Client: My target is a cold-shock protein from Pseudomonas: MSDKIGRTGKVRDMDEVDKFGHIDVKYDKKLVYLPPEQAGDLEDGVEVVFDIEVVNGKPHAVNVKRK

My starting nanobody, numbered sequentially rather than by an antibody scheme, is: QVQLVESGGGLVQAGGSLRLSCAVSGRLPDNQRLGWFRQAPGKEREFVAGIDWFFGVTYVADSAKGRFTISRDNAKNSVYLQMDSLKPEDTALYYCAADRPGGRRSISRPEGYAYWGQGTQVTVSS

This is the structural model for those sequences.
Amino acid sequence: MSDKIGRTGKVRDMDEVDKFGHIDVKYDKKLVYLPPEQAGDLEDGVEVVFDIEVVNGKPHAVNVKRK
Amino acid sequence: QVQLVESGGGLVQAGGSLRLSCAVSGRLPDNQRLGWFRQAPGKEREFVAGIDWFFGVTYVADSAKGRFTISRDNAKNSVYLQMDSLKPEDTALYYCAADRPGGRRSISRPEGYAYWGQGTQVTVSS
Repeated sequence: MSDKIGRTGKVRDMDEVDKFGHIDVKYDKKLVYLPPEQAGDLEDGVEVVFDIEVVNGKPHAVNVKRK
Repeated sequence: QVQLVESGGGLVQAGGSLRLSCAVSGRLPDNQRLGWFRQAPGKEREFVAGIDWFFGVTYVADSAKGRFTISRDNAKNSVYLQMDSLKPEDTALYYCAADRPGGRRSISRPEGYAYWGQGTQVTVSS
């Protein structure tokens, strides 16, 4: 399976107002960005399943769903 | 511990431009957020712009959209605020701020920030 497909991890660093954050997992030694359009009502500590899209050399979460 | 030193403020005529700099001490973790705030006399501290440092994603207050741009320079460990089309209403003391990873987070609110610089004055004459 691709190292970018079907990843799991916990949500962290969620912004209370602007609703962006990160996922507490490393890809290529980098934290994964959780953009607002993927975050919905997610809160810190929630486990998610997601795929990775590399944007400007940095991993972004896409297709994010609660586990 | 994070230390922040602002520079680049000054007196400028309305319609002019200034570039503020914020030198940040130490290595910034992947989840570091930084922001620019301002405070005019008799007013509350107001969000201007913020950046998710590692990812380069920016947030700009409505009052500054289209006129101000926040950016970073990894090599210089610095954050910039480019201010164009300045108005007398932009007159204020401008602060650079950094959050504490693991704390409560709000890029657009002062409560989301743990470390503050001493500020640099921007004065816009009519």

How does it sit?

Consultant: Every structure and outcome here is computed; none comes from an experiment. The binder's CDR3 lies along the target's acidic loop around Asp13, Asp15 and Glu16. CDR2 covers the target's Phe20, His22 and Tyr33 and reaches Lys30 and Lys58, while CDR1 meets the target's Asp13, Asp15, Phe20 and Leu31.

Client: In CDR3, Arg105 forms a salt bridge with the target's Asp13 and a backbone hydrogen bond with its Glu16. Does isoleucine in place of Arg105 weaken or strengthen binding?

Consultant: It weakens predicted binding. No reliable pose emerges, but losing a positive charge beside an acidic loop is a plausible cause.

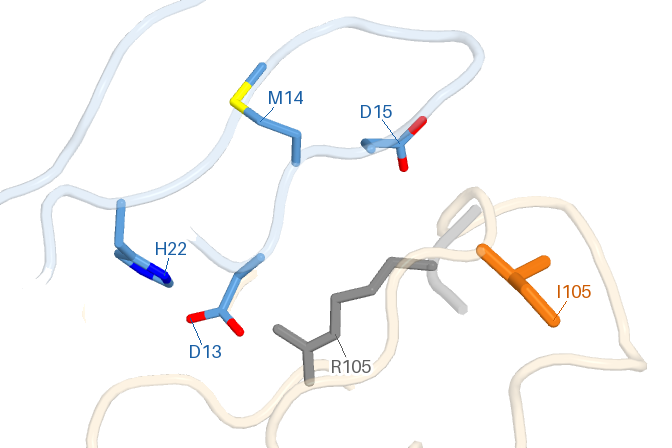
Isoleucine in place of Arg105 near the target's Asp13 and Asp15, with the old side chain gray, the new one orange and target residues blue. Dashes in these pictures mark polar contacts in a single prediction; the discussion ignores those that don't recur across predictions.

Client: CDR3's Ile107 rests on the target's Phe20, and its backbone hydrogen-bonds to the target's Asp15. With leucine in place of Ile107, does the design bind more tightly than the running best?

Consultant: No, less tightly in the prediction, and its placement is uncertain. Leucine is similarly hydrophobic but branches farther out, so shape probably matters.

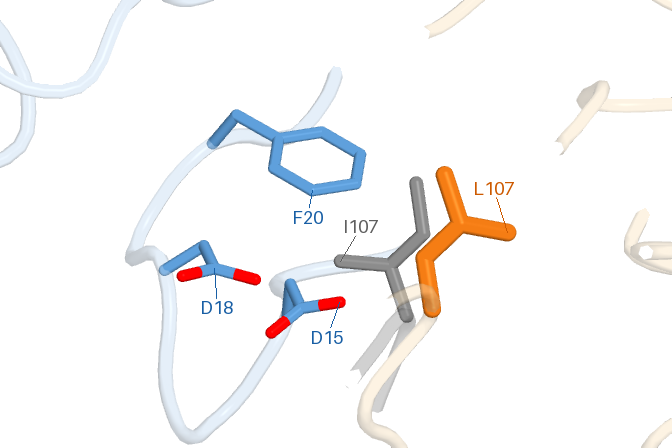
Leucine in place of Ile107, beside the target's Asp15, Asp18 and Phe20.

Client: At that same contact with the target's Phe20, would threonine in place of Ile107 be preferred over the running best?

Consultant: No, the running best is predicted to bind better. This pose is also unresolved. Threonine keeps the early branch but is smaller and polar, which may suit an aromatic ring less well.

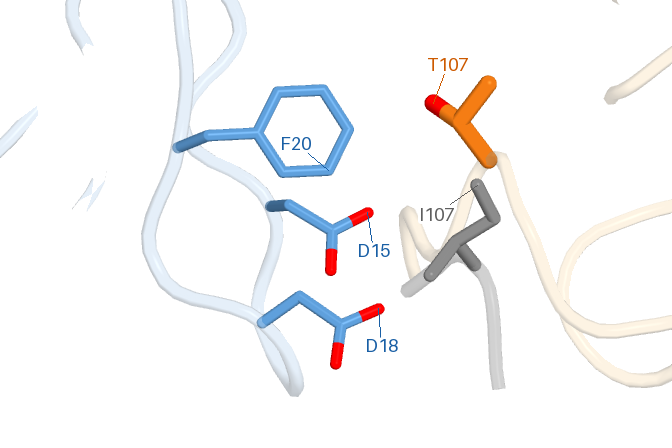
Threonine in place of Ile107, with the target's Asp15, Asp18 and Phe20.

Client: CDR1's Asn31 hydrogen-bonds to the target's Asp13. Is it true that aspartate in place of Asn31 would leave binding unaffected?

Consultant: Yes, predicted binding is essentially unaffected. The aspartate gains a salt bridge to the target's Arg12 but sits near the like-charged Asp13, and the effects may cancel. The running best keeps Asn31.

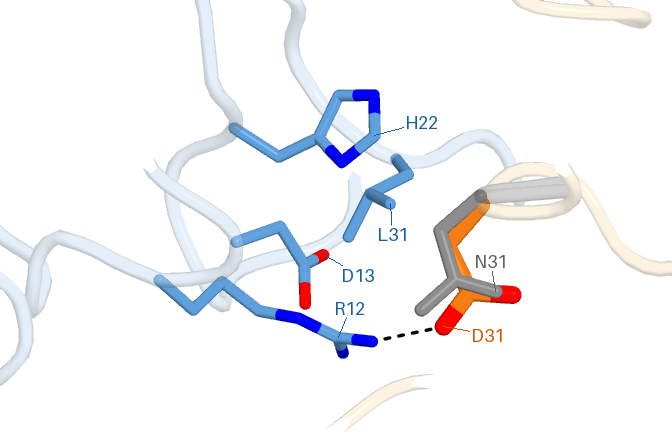
Aspartate in place of Asn31, near the target's Arg12 and Asp13.

Client: Returning to the binder's salt bridge with the target's Asp13, is the design with glutamate in place of Arg105 predicted to be the better binder?

Consultant: No, it is predicted to be far worse, with no dependable pose. The acidic loop probably repels a negative side chain, which would explain a larger drop than with neutral isoleucine.

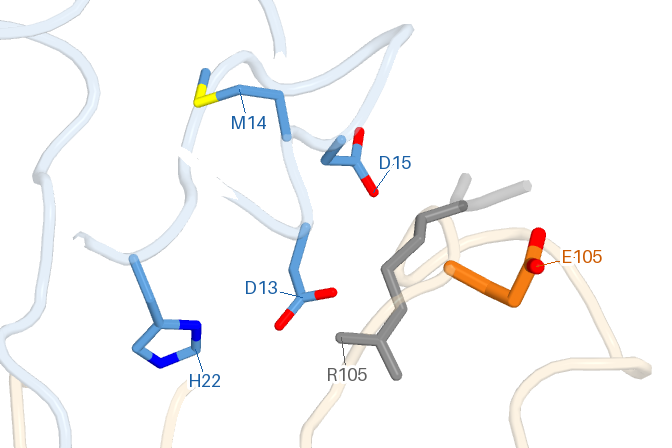
Glutamate in place of Arg105, with the target's Asp13, Met14 and Asp15.

Client: Beside Arg105 and its salt bridge, the binder's Ser106 only grazes the target's Asp15 and Val17. With lysine in place of Arg105 and threonine in place of Ser106, would binding get stronger?

Consultant: Yes, it is expected to get stronger, and this becomes the running best. Lys105 loses the salt bridge but still lies against the target's Asp13 and keeps the backbone bond to Glu16. Thr106 touches that glutamate, and the binder's Asp30 gains a hydrogen bond to the backbone of the target's Leu31. Keeping the positive charge may matter, but this design alone cannot credit either mutation.

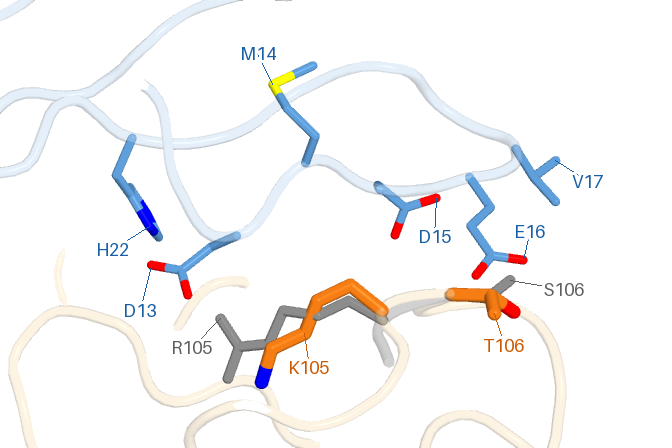
Lysine in place of Arg105 and threonine in place of Ser106, along the target's Asp13 to Val17.

Client: CDR3's Arg109 leans on the target's Val17. Does tyrosine in place of Arg109 weaken or strengthen binding?

Consultant: It weakens it in the prediction. Tyrosine touches the same valine, so the contacts don't explain the loss. Removing positive charge near the acidic loop might contribute.

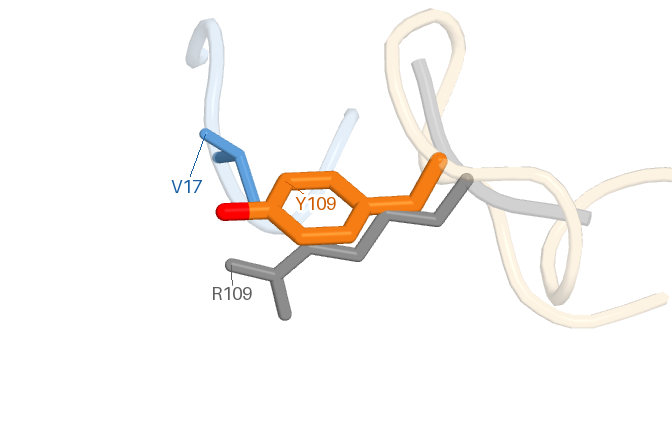
Tyrosine in place of Arg109, next to the target's Val17.

Client: CDR1's Asp30 now pairs with the target's Lys26 and bonds to its Leu31 backbone, while the binder's Lys105 meets the target's Asp13 and Glu16. Do isoleucine in place of Asp30 and serine in place of Lys105 give tighter binding?

Consultant: No, predicted binding is far weaker, and the binder cannot be placed reliably. Each mutation removes a charge that complements the nearby target surface, so either or both could be responsible.

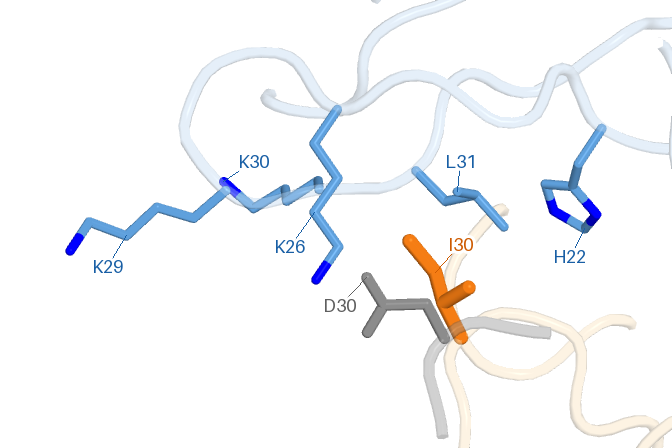
Isoleucine in place of Asp30, near the target's Lys26, Lys30 and Leu31.

Client: Asp30 has those same partners, and the binder's Thr106 touches the target's Glu16. Would methionine in place of Asp30 with lysine in place of Thr106 be preferred?

Consultant: No, the running best is predicted to bind far better. Methionine cannot form aspartate's salt bridge, and lysine might crowd the loop, but without a trustworthy pose or single mutations, the cause stays open.

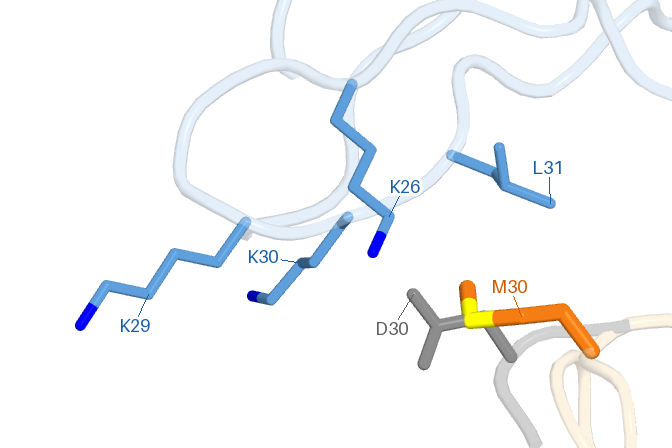
Methionine in place of Asp30, with the target's Lys26, Lys29 and Leu31.

Client: The binder's Ile107 still contacts the target's Phe20 and Asp15. Would asparagine in place of Ile107 leave binding unaffected?

Consultant: No, predicted binding drops sharply. Asparagine keeps the backbone bond and adds a hydrogen bond to the target's Asp15, but leaves Phe20. The binder's Asp52 also loses the target's Phe20 and His22, and its Arg33 stops packing against the target's Asp13. Taken with leucine and threonine, this suggests that isoleucine's hydrophobic shape supports the surrounding interface.

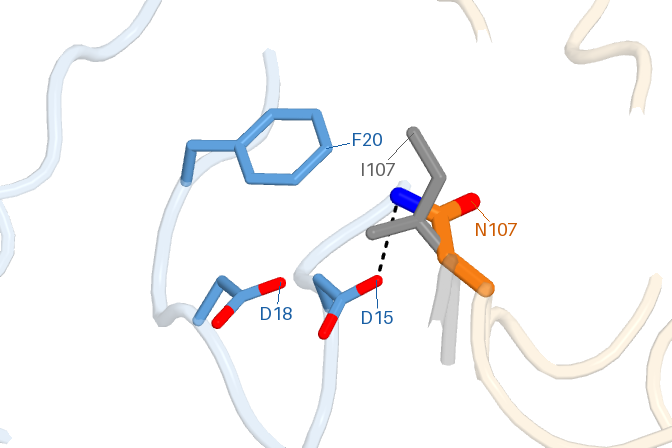
Asparagine in place of Ile107, beside the target's Asp15, Asp18 and Phe20.

Client: The binder's Thr106 rests against the target's Glu16. Is the design with serine in place of Thr106 predicted to be the better binder?

Consultant: Yes, predicted better, and it becomes the running best. Serine merely brushes the target's Asp15 and Val17, so contacts don't account for the gain. Only Lys105 now differs from the start, which credits the earlier improvement to lysine.

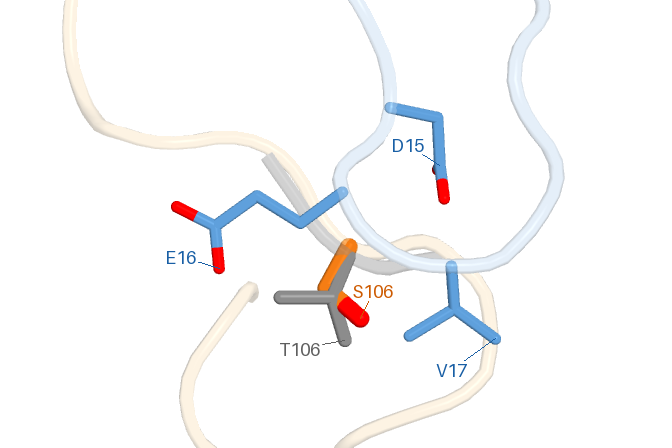
Serine in place of Thr106, by the target's Asp15, Glu16 and Val17.

Client: The binder's Asn31 bonds to the target's Asp13. CDR2's Phe54 lies against the target's Lys30 and Lys58, with a backbone bond to the latter. With tryptophan in place of Asn31 and aspartate in place of Phe54, would binding get stronger?

Consultant: No, it is predicted to weaken greatly, leaving no credible pose. Tryptophan may be too bulky there, and aspartate, though opposite in charge to the lysines, offers no ring for their hydrocarbon stems. The two effects cannot be separated.

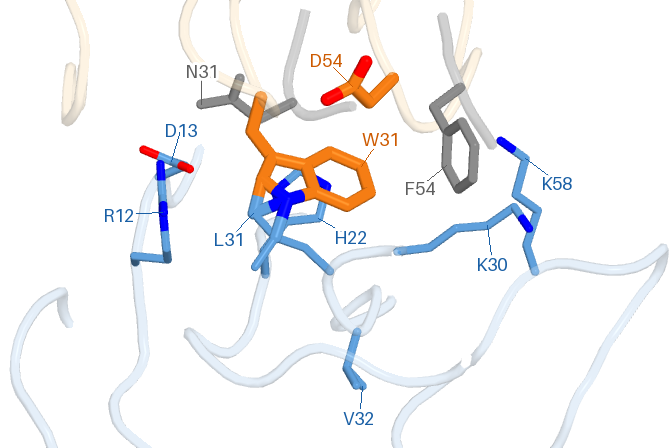
Tryptophan in place of Asn31 and aspartate in place of Phe54, with the target's Asp13, Lys30 and Lys58.

Client: CDR2's Phe55 nestles among the target's His22, Val32, Tyr33 and Lys58. Does alanine in place of Phe55 weaken or strengthen binding?

Consultant: It weakens modelled binding. Alanine reaches only the target's Tyr33, and the binder's Phe54 stops packing on both lysines. The binder's Asp30 trades its bond to the target's Leu31 for a salt bridge with Arg12. The large ring probably fills this site and steadies its neighbor.

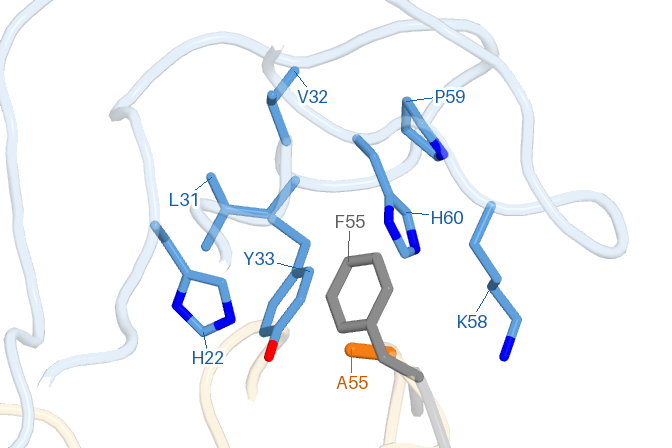
Alanine in place of Phe55, among the target's His22, Val32, Tyr33 and Lys58.

Client: CDR2's Val57 sits against the target's Tyr33. Does glutamine in place of Val57 bind more tightly than the running best?

Consultant: No, less tightly by prediction. Glutamine still touches that tyrosine, but the binder's Asp30 makes the same trade, and its Arg33 and Asp52 lose packing against the target's Asp13 and Phe20, respectively. A longer, polar side chain may shift how the binder sits.

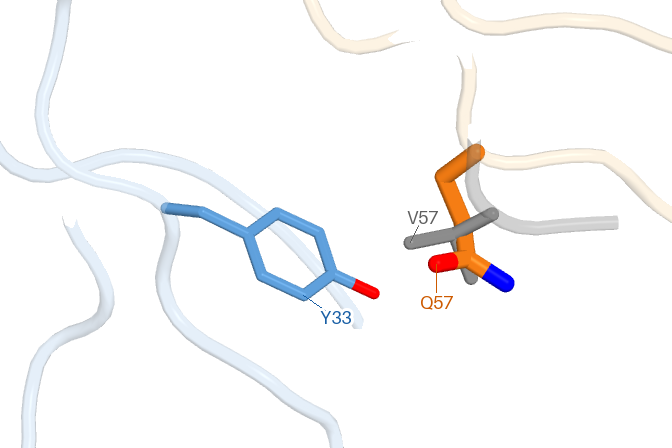
Glutamine in place of Val57, beside the target's Tyr33.

Client: Back at the binder's contact with the target's Lys30 and Lys58, would tryptophan in place of Phe54 be preferred?

Consultant: Yes, it is predicted to bind better and becomes the running best. Tryptophan packs against both lysines, though the backbone bond is gone. The binder's Asp30 now also touches the target's Lys30, and its Phe55 reaches the target's Pro59. A broader ring likely offers more surface to the lysines' stems and charged tips.

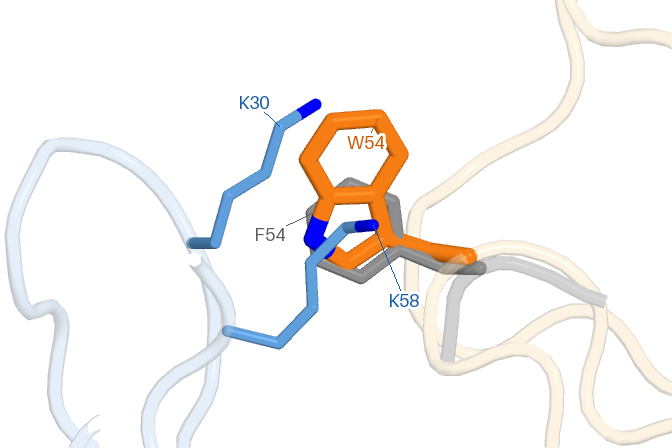
Tryptophan in place of Phe54, with the target's Lys30 and Lys58.

Client: CDR1's Arg33 bonds to the backbone of the target's Asp13 and packs against that residue and Phe20. Would serine in place of Arg33 leave binding unaffected?

Consultant: No, predicted binding falls steeply, with no convincing pose. Serine is presumably too short to span those residues, and it gives up a positive charge near the acidic loop.

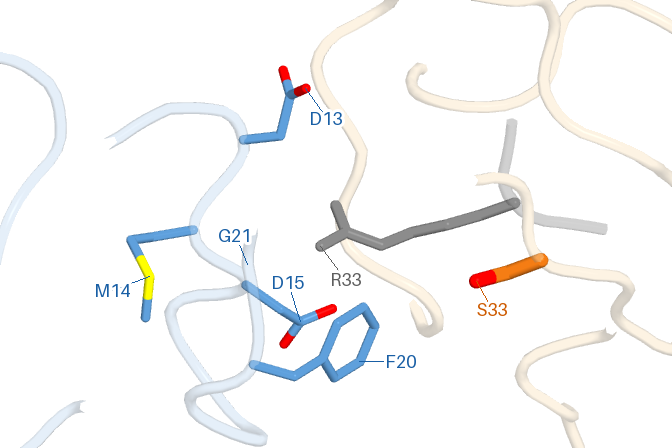
Serine in place of Arg33, near the target's Asp13, Asp15 and Phe20.

Client: Which design is best overall?

Consultant: The one with lysine in place of Arg105 and tryptophan in place of Phe54. It is predicted to bind far better than the start, with moderate confidence in its interface: QVQLVESGGGLVQAGGSLRLSCAVSGRLPDNQRLGWFRQAPGKEREFVAGIDWWFGVTYVADSAKGRFTISRDNAKNSVYLQMDSLKPEDTALYYCAADRPGGRKSISRPEGYAYWGQGTQVTVSS

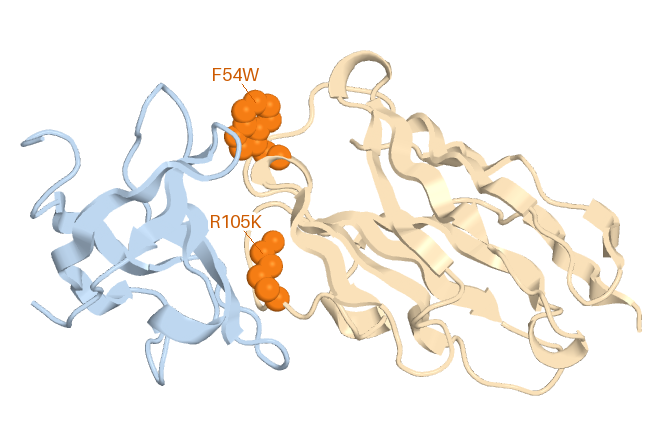
The final complex, with the target pale blue, the binder pale orange and the side chains that differ from the start as orange spheres.

Client: What does this target want from a binder?

Consultant: The predictions favor positive side chains along its acidic loop: the binder's Arg33, Lys105 and Arg109, with small Ser106 alongside. They favor Ile107 against the target's Phe20, and Trp54, Phe55 and compact Val57 over its two lysines, His22 and Tyr33. The binder's Asp30 looks suited to the target's Lys26, although it never changes alone, while binder position 31 tolerates asparagine or aspartate.

They disfavor a neutral or especially an acidic residue at binder position 105, shrinking Arg33 or Phe55, and trading the hydrophobic fit of Ile107 or Val57 for a polar side chain, even where that adds a hydrogen bond.